Mutating a nanobody against a Burkholderia cupin

The target, a Burkholderia cupin or one domain of it: MGAAAGHDAHRPKSIAAGVAPKKMLPFIVRPPHDFAASTFREHDGEEFLFVHKGRIEIEFPNETVQLKAGDSVYFNALIPHRTRSLGTTQAEILVIVSHED

The starting binder, a nanobody: QVQLVETGGGLVQPGGSLRLSCAASGFTFSKYMMGWARQVPGKGLEWVSYIGRAGYTIYQDSVKGRFTISRDNAKSTVYLQMNSLKPEDTAVYYCATIRVGYYGSPPEVSWGQGTQVTVSS

A model of the two together, with the target as the first chain:
Amino acid sequence: MGAAAGHDAHRPKSIAAGVAPKKMLPFIVRPPHDFAASTFREHDGEEFLFVHKGRIEIEFPNETVQLKAGDSVYFNALIPHRTRSLGTTQAEILVIVSHED
Amino acid sequence: QVQLVETGGGLVQPGGSLRLSCAASGFTFSKYMMGWARQVPGKGLEWVSYIGRAGYTIYQDSVKGRFTISRDNAKSTVYLQMNSLKPEDTAVYYCATIRVGYYGSPPEVSWGQGTQVTVSS
């Protein structure tokens, strides 16, 4: 647990944080199992999400999508989205967000 | 500093309507997701509805079709129109701004003072 711990115990980890400037912002994310412990996100740019381990559910305003290891999704990140892990396995996902200067 | 001030709460009979307003200041309103949460007696705090800066809306299942969230960026105000109110909607309703950047930082939520909604005959 880090010194900057927030309300989410499954805080995402930035990959290659020492590289600047960046046009792509990569993260390793471990979503909680309960949407109540996850917050809807929206941000500029586009988002690519790849499931490395486990299964997840992504909630969008008008649909919910389930993904398993090996699956990916790509979307406009201004669309609100939140994720959770499904089943008993803590999911692990690679997320890349486009960065505009 | 962020300030959120709710108005429009009150006592209403089942089947009635209320419109909550939340006046915001101290930040660039149009750049933030806004939302409404409620503190229902005995159930803790729960999110009711969100509205993104691009206007996308999200509703808790129990209020879909009855509640409508909207925002007016020119007035820095978010609204919650509550129709067909039920006794289980009785709660303190809080306006919130949600600052959520990229995945590398925790979400930051700022809350208003709350406004009481009581649905009772």

Numbering runs sequentially along each chain, without an antibody scheme. All structures and binding effects here were computed, and none was measured.

The target's site combined a hydrophobic strand surface (Leu25, Phe27, Val29, Val95, Val97), a loop from Ala37 to Asp44, and loop residues Pro61, Leu78, Ile79 and Pro80. The starting binder's CDR3 reached the strands and the target's Arg41. Its CDR1 and CDR2 covered the target's Phe40, Glu42 and Pro80.

1. Y32F, Y50F and Y103F were evaluated together, and the predicted effect on binding was strongly unfavorable. Each removed a hydroxyl from the binder. Tyr103 had hydrogen-bonded to the target's Glu47 and His81, Tyr50 had rested on its Phe40, and Tyr32 had grazed its Glu42. The variant could not be placed reliably, leaving the cause unclear, and the starting design remained the running best.

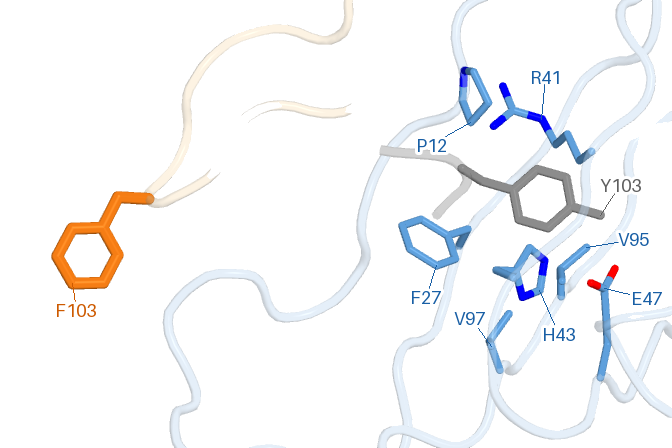
Y103F overlaid on the earlier pose, with the old side chain gray, the new one orange, and target residues including Phe27, Glu47 and His43 blue. Throughout, dashed lines are the polar contacts of just the one model drawn; the description keeps to bonds found in a majority of the models.

2. G101S with Y103P left the binder's predicted hold tighter than that of the running best. In CDR3, Pro103 gave up the tyrosine's hydrogen bonds but lay against the target's Leu25, Phe27, His43 and Val97, with a backbone hydrogen bond to its Arg41. Binder positions 101 and 102 lost their bonds to Arg41, while Tyr50 gained one to the target's Thr39. Proline's rigid, nonpolar ring may have suited the strand surface. Both mutations were carried forward.

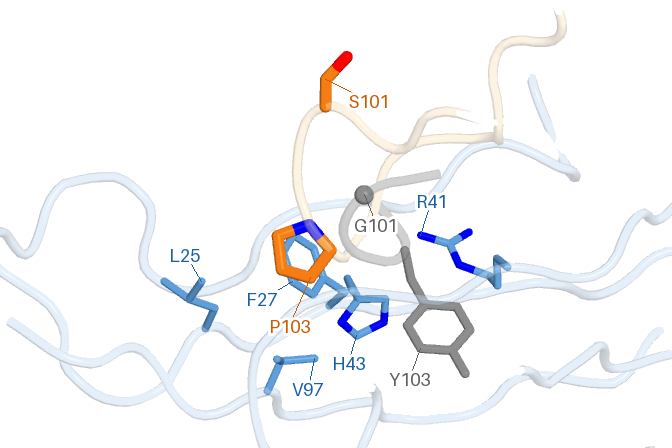
Y103P and G101S near the target's Phe27, Arg41 and Val97, with the old binder overlaid on the new pose.

3. For R53G with P103Q, the computed call was that binding went sharply down. The binder's Arg53, in CDR2, had formed salt bridges with the target's Glu42 and Asp44, which glycine cannot do, and glutamine put a polar group where Pro103 had met hydrophobic residues. No dependable pose emerged, and either change could have been responsible. Both were dropped.

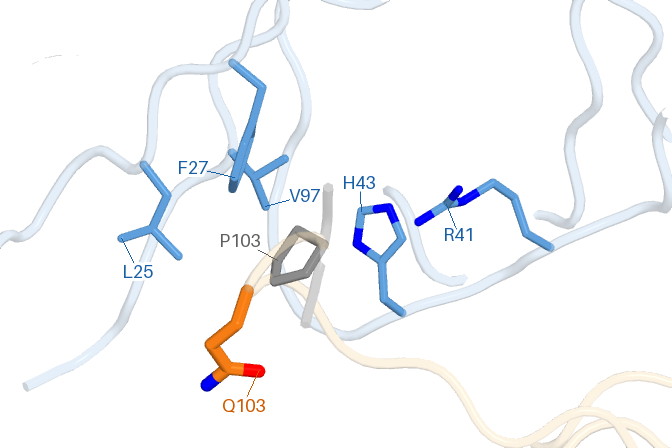
P103Q overlaid on the earlier pose, near the target's Leu25, Phe27 and Val97.

4. For the V100S, S101G and Y102P variant, predicted affinity stayed about level with the running best. In CDR3, Ser100 settled against the target's Arg41, Gly101 and Pro102 made backbone hydrogen bonds to it, and Pro102 reached the target's Phe27. However, the binder's Pro103 traded the target's Leu25 and Val97 for Val95, and Tyr50 lost its hydrogen bond. Gains and losses seemingly cancelled, and nothing was kept.

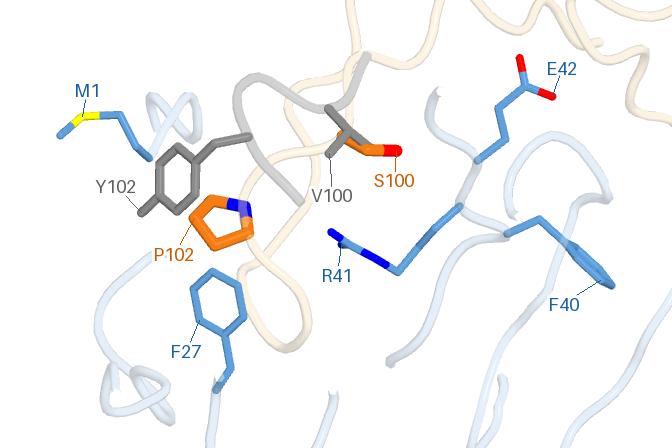
V100S and Y102P near the target's Phe27, Arg41 and Glu42.

5. With Y50L, G52K, I98F and P103Q, modelled affinity sank far below the running best. The binder's Tyr50 had engaged the target's Thr39 and Phe40, and leucine offered neither its ring nor its hydroxyl. Larger side chains replaced Gly52 and Ile98 at the edge of contact, and Pro103 again became polar. With no reliable pose to separate these effects, the set was discarded.

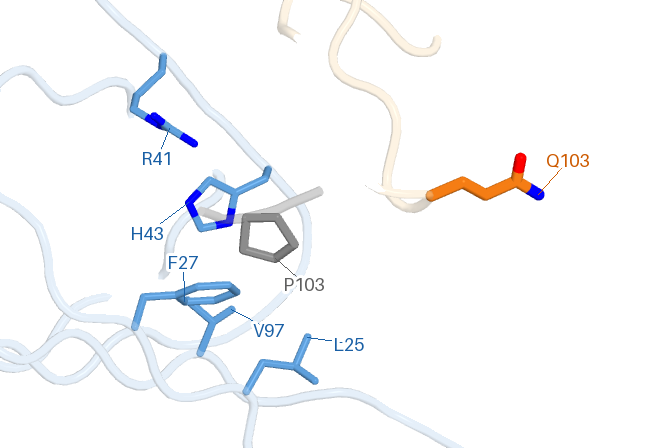
P103Q overlaid on the earlier pose, beside the target's Phe27, Arg41 and His43.

6. R53H, P103N, P106Y and P107W drew a strongly unfavorable binding prediction and were rejected. Histidine is shorter than arginine and mostly uncharged, so it probably could not sustain the salt bridges to the target's Glu42 and Asp44. CDR3 also lost prolines that may have shaped it, including Pro107, which had lain against the target's Thr39 and Arg41. The complex was too uncertain to apportion blame.

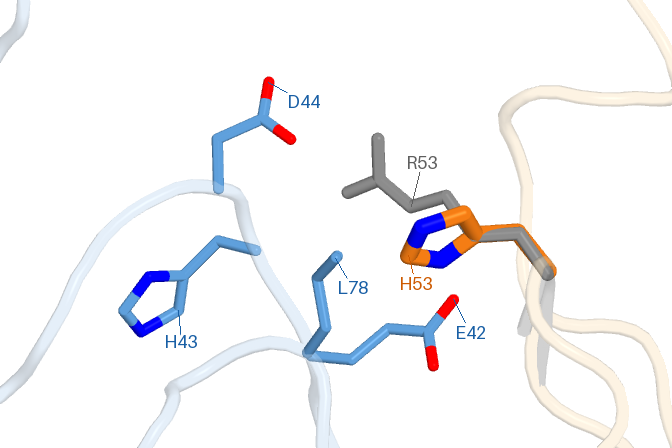
R53H overlaid on the earlier pose, near the target's Glu42, Asp44 and Leu78.

7. Y32H, G52A and S101G left the modelled hold looser than that of the running best. The pose shifted. The binder's Ala52 reached the target's Pro80, Gly101 and Tyr102 made backbone hydrogen bonds to its Arg41, and His32 had no lasting contact. Meanwhile, the binder's Met33, Arg53 and Pro103 left the target's Pro80, Leu78 and Leu25, respectively. That lost packing may have outweighed the gains, and the mutations were not kept.

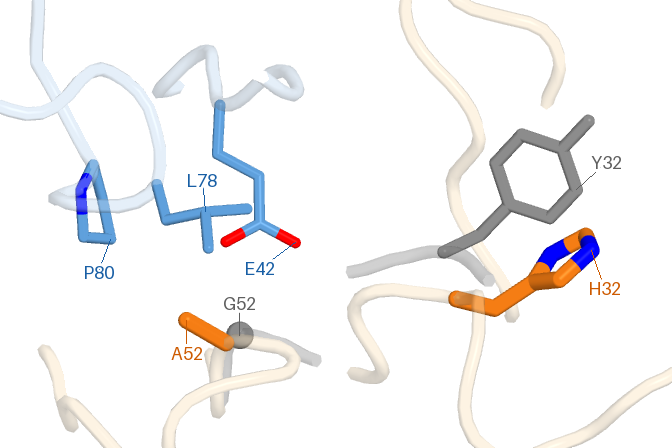
G52A and Y32H with the target's Glu42, Leu78 and Pro80.

8. The call for R53N with P106I was a steep fall in predicted binding, and both were set aside. The binder's Pro106 had only brushed the target's Arg41, whereas Arg53 had paired with its Glu42 and Asp44. No trustworthy pose was found. Losing the positive charge seemed the likelier cause, although a change in CDR3 shape could not be excluded.

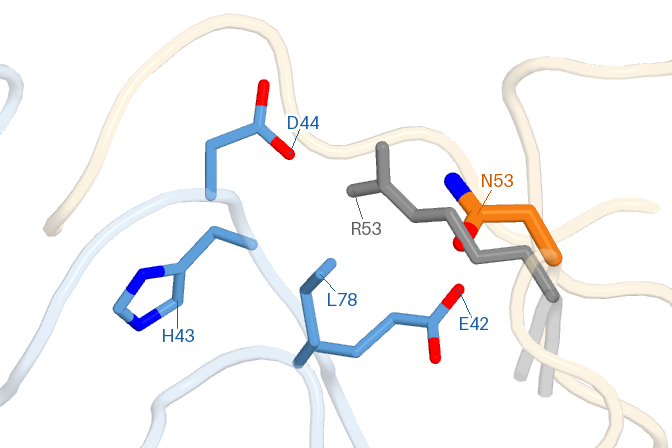
R53N with the target's Glu42, His43, Asp44 and Leu78.

9. For G52D, R53L, S105K and P106R, expected affinity fell far below the running best. The binder lost Arg53 and gained an aspartate near the target's acidic Glu42. Lysine and arginine also arrived where Ser105 had hydrogen-bonded to, and Pro106 had skimmed, the target's Arg41. Like charges may have repelled in both places, but no reliable pose could confirm it. None was retained.

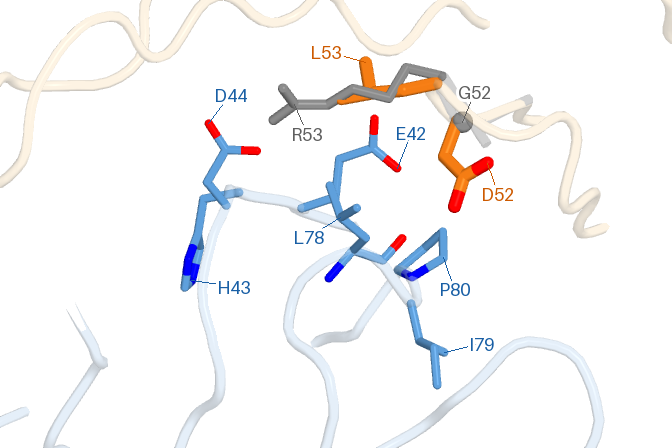
R53L and G52D overlaid on the earlier pose, near the target's Glu42, Asp44 and Pro80.

10. With G52A, V100S and P107I, modelled affinity rose above the running best. The pose shifted, and the binder's Ala52 met the target's Pro80. Ser100 lay against the target's Arg41 and hydrogen-bonded to the backbone of its Glu42, which valine's side chain cannot do. Ile107 kept proline's contacts, while Ser101 and Tyr102 gained backbone bonds to the target's Arg41. G52A and V100S had appeared before without a net gain, so context probably mattered. All three were carried forward.

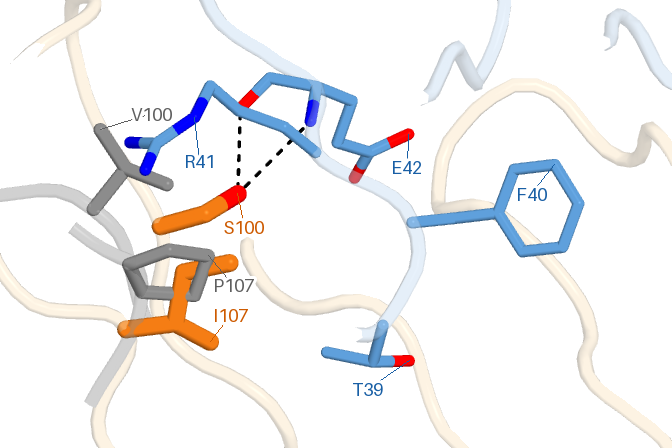
P107I and V100S along the target's Thr39, Phe40, Arg41 and Glu42.

11. T57L, S101G, Y102P and S105Q were assessed together, and the binding prediction was favorable. Binder positions 101, 102 and 105 all kept their backbone hydrogen bonds to the target's Arg41. Pro102 covered the target's Phe27, His43 and Val97, though not Leu25, and Pro103 gained its Val29. Leu57, like the threonine, only grazed the target's Pro61. Contacts changed little, so adjacent prolines may have helped by stiffening CDR3. This became the running best.

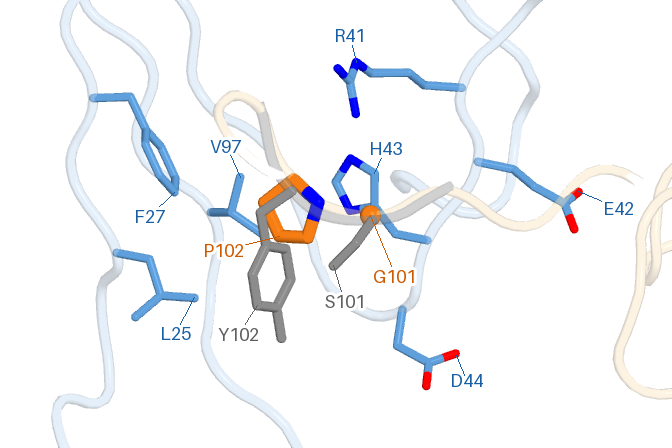
Y102P and S101G near the target's Phe27, Arg41, His43 and Val97.

12. Q105T with I107G left the predicted hold looser than that of the running best. The binder's Thr105 preserved the backbone bond to the target's Arg41, but Gly107 lost isoleucine's packing against the target's Thr39 and Arg41. The binder's Arg53 also lost its backbone bond to the target's Glu42. The missing side chain at 107 was the more plausible cause, and neither mutation was kept.

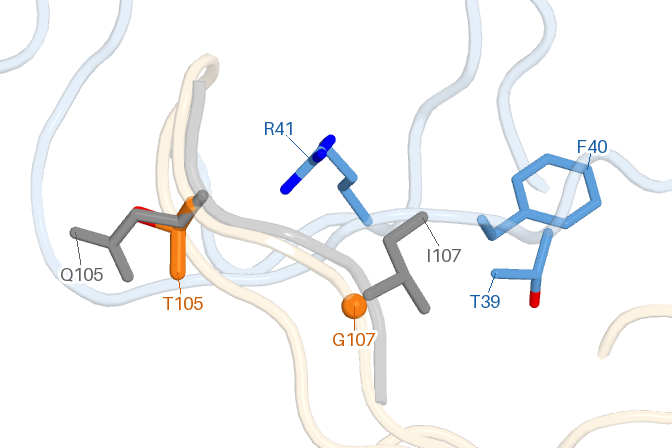
I107G and Q105T with the target's Thr39, Phe40 and Arg41.

13. For M33R, A52S, I98L and S100I, the computed call was that binding went far down. A charge replaced the binder's Met33, in CDR1, which had rested on the target's Phe40 and Glu42. Ala52 became polar beside the target's Pro80, Ile98 had been marginal, and position 100 lost its hydroxyl. The variant had no dependable pose to distinguish these changes and was dropped.

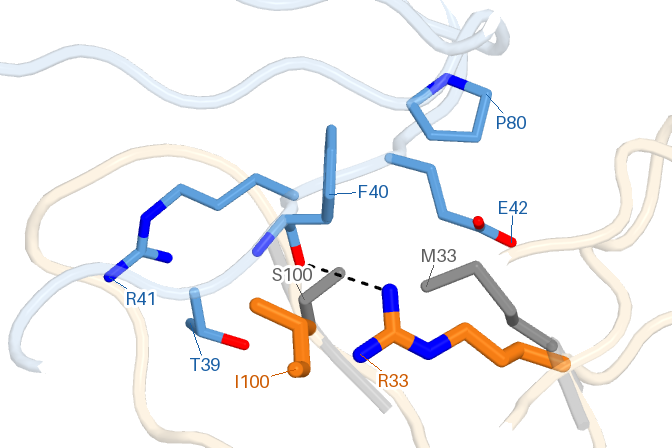
S100I and M33R with the target's Phe40, Arg41, Glu42 and Pro80.

14. For S100I, P103Y and I107E, predicted affinity fell steeply relative to the running best. The binder's Ile100 lost serine's bond to the target's Glu42, and Glu107 scarcely reached its Thr39. Tyr103 left the target's Phe27, Val29 and Val95 for Leu25, Val97 and a hydrogen bond to His99. The binder's Pro102 also lost the target's Phe27 and Arg41, suggesting that CDR3 had been displaced. The set was rejected.

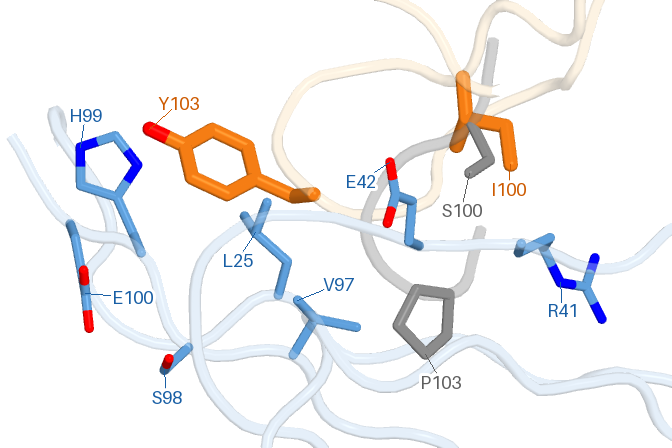
P103Y and S100I near the target's Leu25, Arg41, Val97 and His99, with the old binder overlaid on the new pose.

15. With M33G, Y56E and I98P, expected affinity sank far below the running best. The binder's Gly33 lost methionine's packing against the target's Phe40 and Glu42, while Tyr50 moved from the target's Thr39 toward Glu42 and Pro80. Pro98 reached that Thr39. Glu56 kept tyrosine's contacts with the target's Pro61, Ile79 and Pro80, but a charge probably suited that nonpolar patch poorly. Nothing was carried forward.

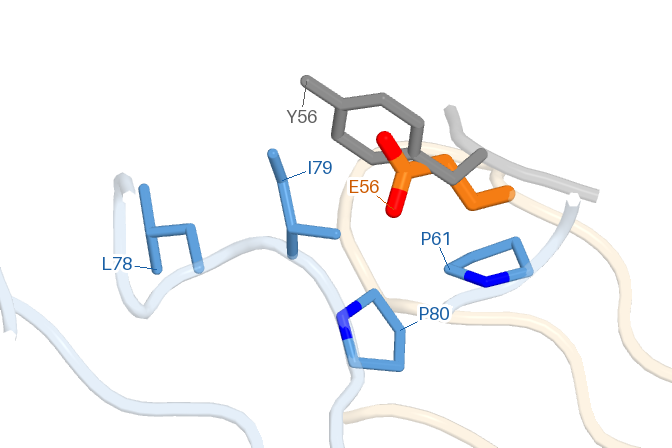
Y56E with the target's Pro61, Leu78, Ile79 and Pro80.

16. Y56A with G104E received an unfavorable binding prediction and was not kept. The binder's Ala56 still met the target's Pro61 and Pro80 but no longer reached Ile79. Glu104 lay against the target's Phe27, and Pro103 gained a backbone bond to its Arg41. Reduced nonpolar coverage, or a charge beside an aromatic ring, could have explained the decline.

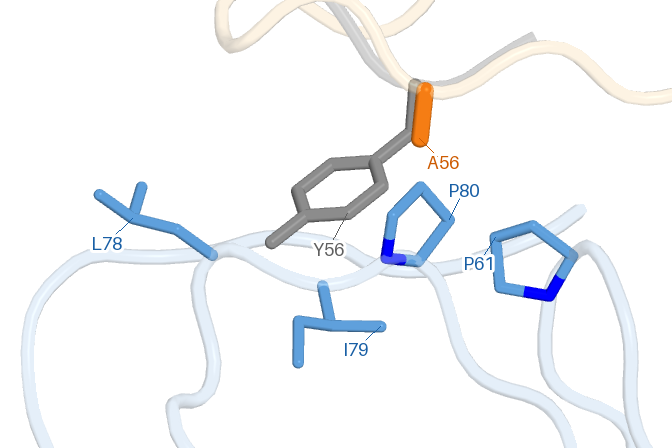
Y56A with the target's Pro61, Leu78, Ile79 and Pro80.

17. Y56R, G104A and I107T left the modelled hold far looser than that of the running best. Arginine replaced the binder's ring over the target's Pro61, Ile79 and Pro80. Threonine offered less nonpolar surface to the target's Thr39 and Arg41, and alanine may have constrained CDR3 at 104. No reliable pose was available to test these ideas, and all were discarded.

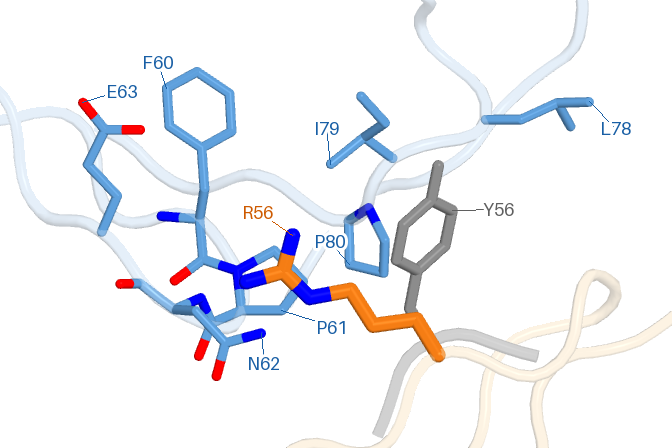
Y56R overlaid on the earlier pose, near the target's Pro61, Ile79 and Pro80.

The overall best came from trial 11: QVQLVETGGGLVQPGGSLRLSCAASGFTFSKYMMGWARQVPGKGLEWVSYIARAGYLIYQDSVKGRFTISRDNAKSTVYLQMNSLKPEDTAVYYCATIRSGPPGQPIEVSWGQGTQVTVSS

It differed from the start by G52A, T57L, V100S, Y102P, Y103P, S105Q and P107I, with position 101 back to glycine. It was predicted to bind far better, with moderate confidence in the modelled interface.

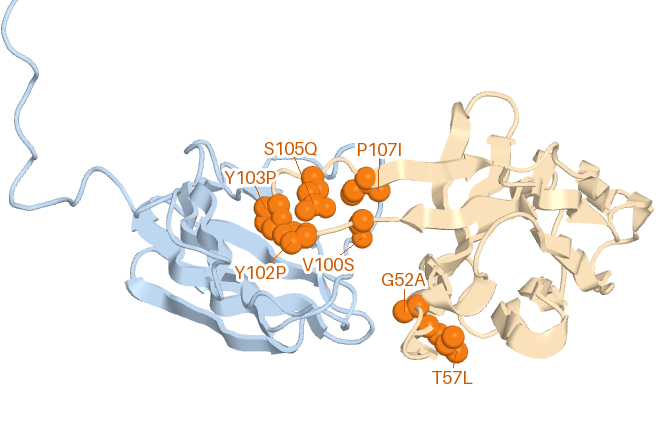
The final complex, with the target pale blue, the binder pale orange, and side chains that differ from the start as orange spheres.

No mutation was tested alone, so the lessons are inferences. The predictions favored a CDR3 that offered backbone hydrogen bonds to the target's Arg41 from positions 101, 102 and 105, with prolines at 102 and 103 against the hydrophobic strands. They also favored serine at 100 for the backbone of the target's Glu42, and a nonpolar side chain at 107 against its Thr39 and Arg41.

Elsewhere, the predictions favored the binder's Arg53 opposite the target's Glu42 and Asp44, since every variant that replaced it fared far worse. Its Met33, Tyr50 and Ile58 covered the target's Phe40, while Ala52 and Tyr56 supplied a small side chain and an aromatic ring around the target's Pro80. On these predictions, a binder should avoid losing the charge at 53, putting polar amides at 103, placing charges at 33, 52 or 56, or stripping nonpolar bulk from 33, 56 or 107.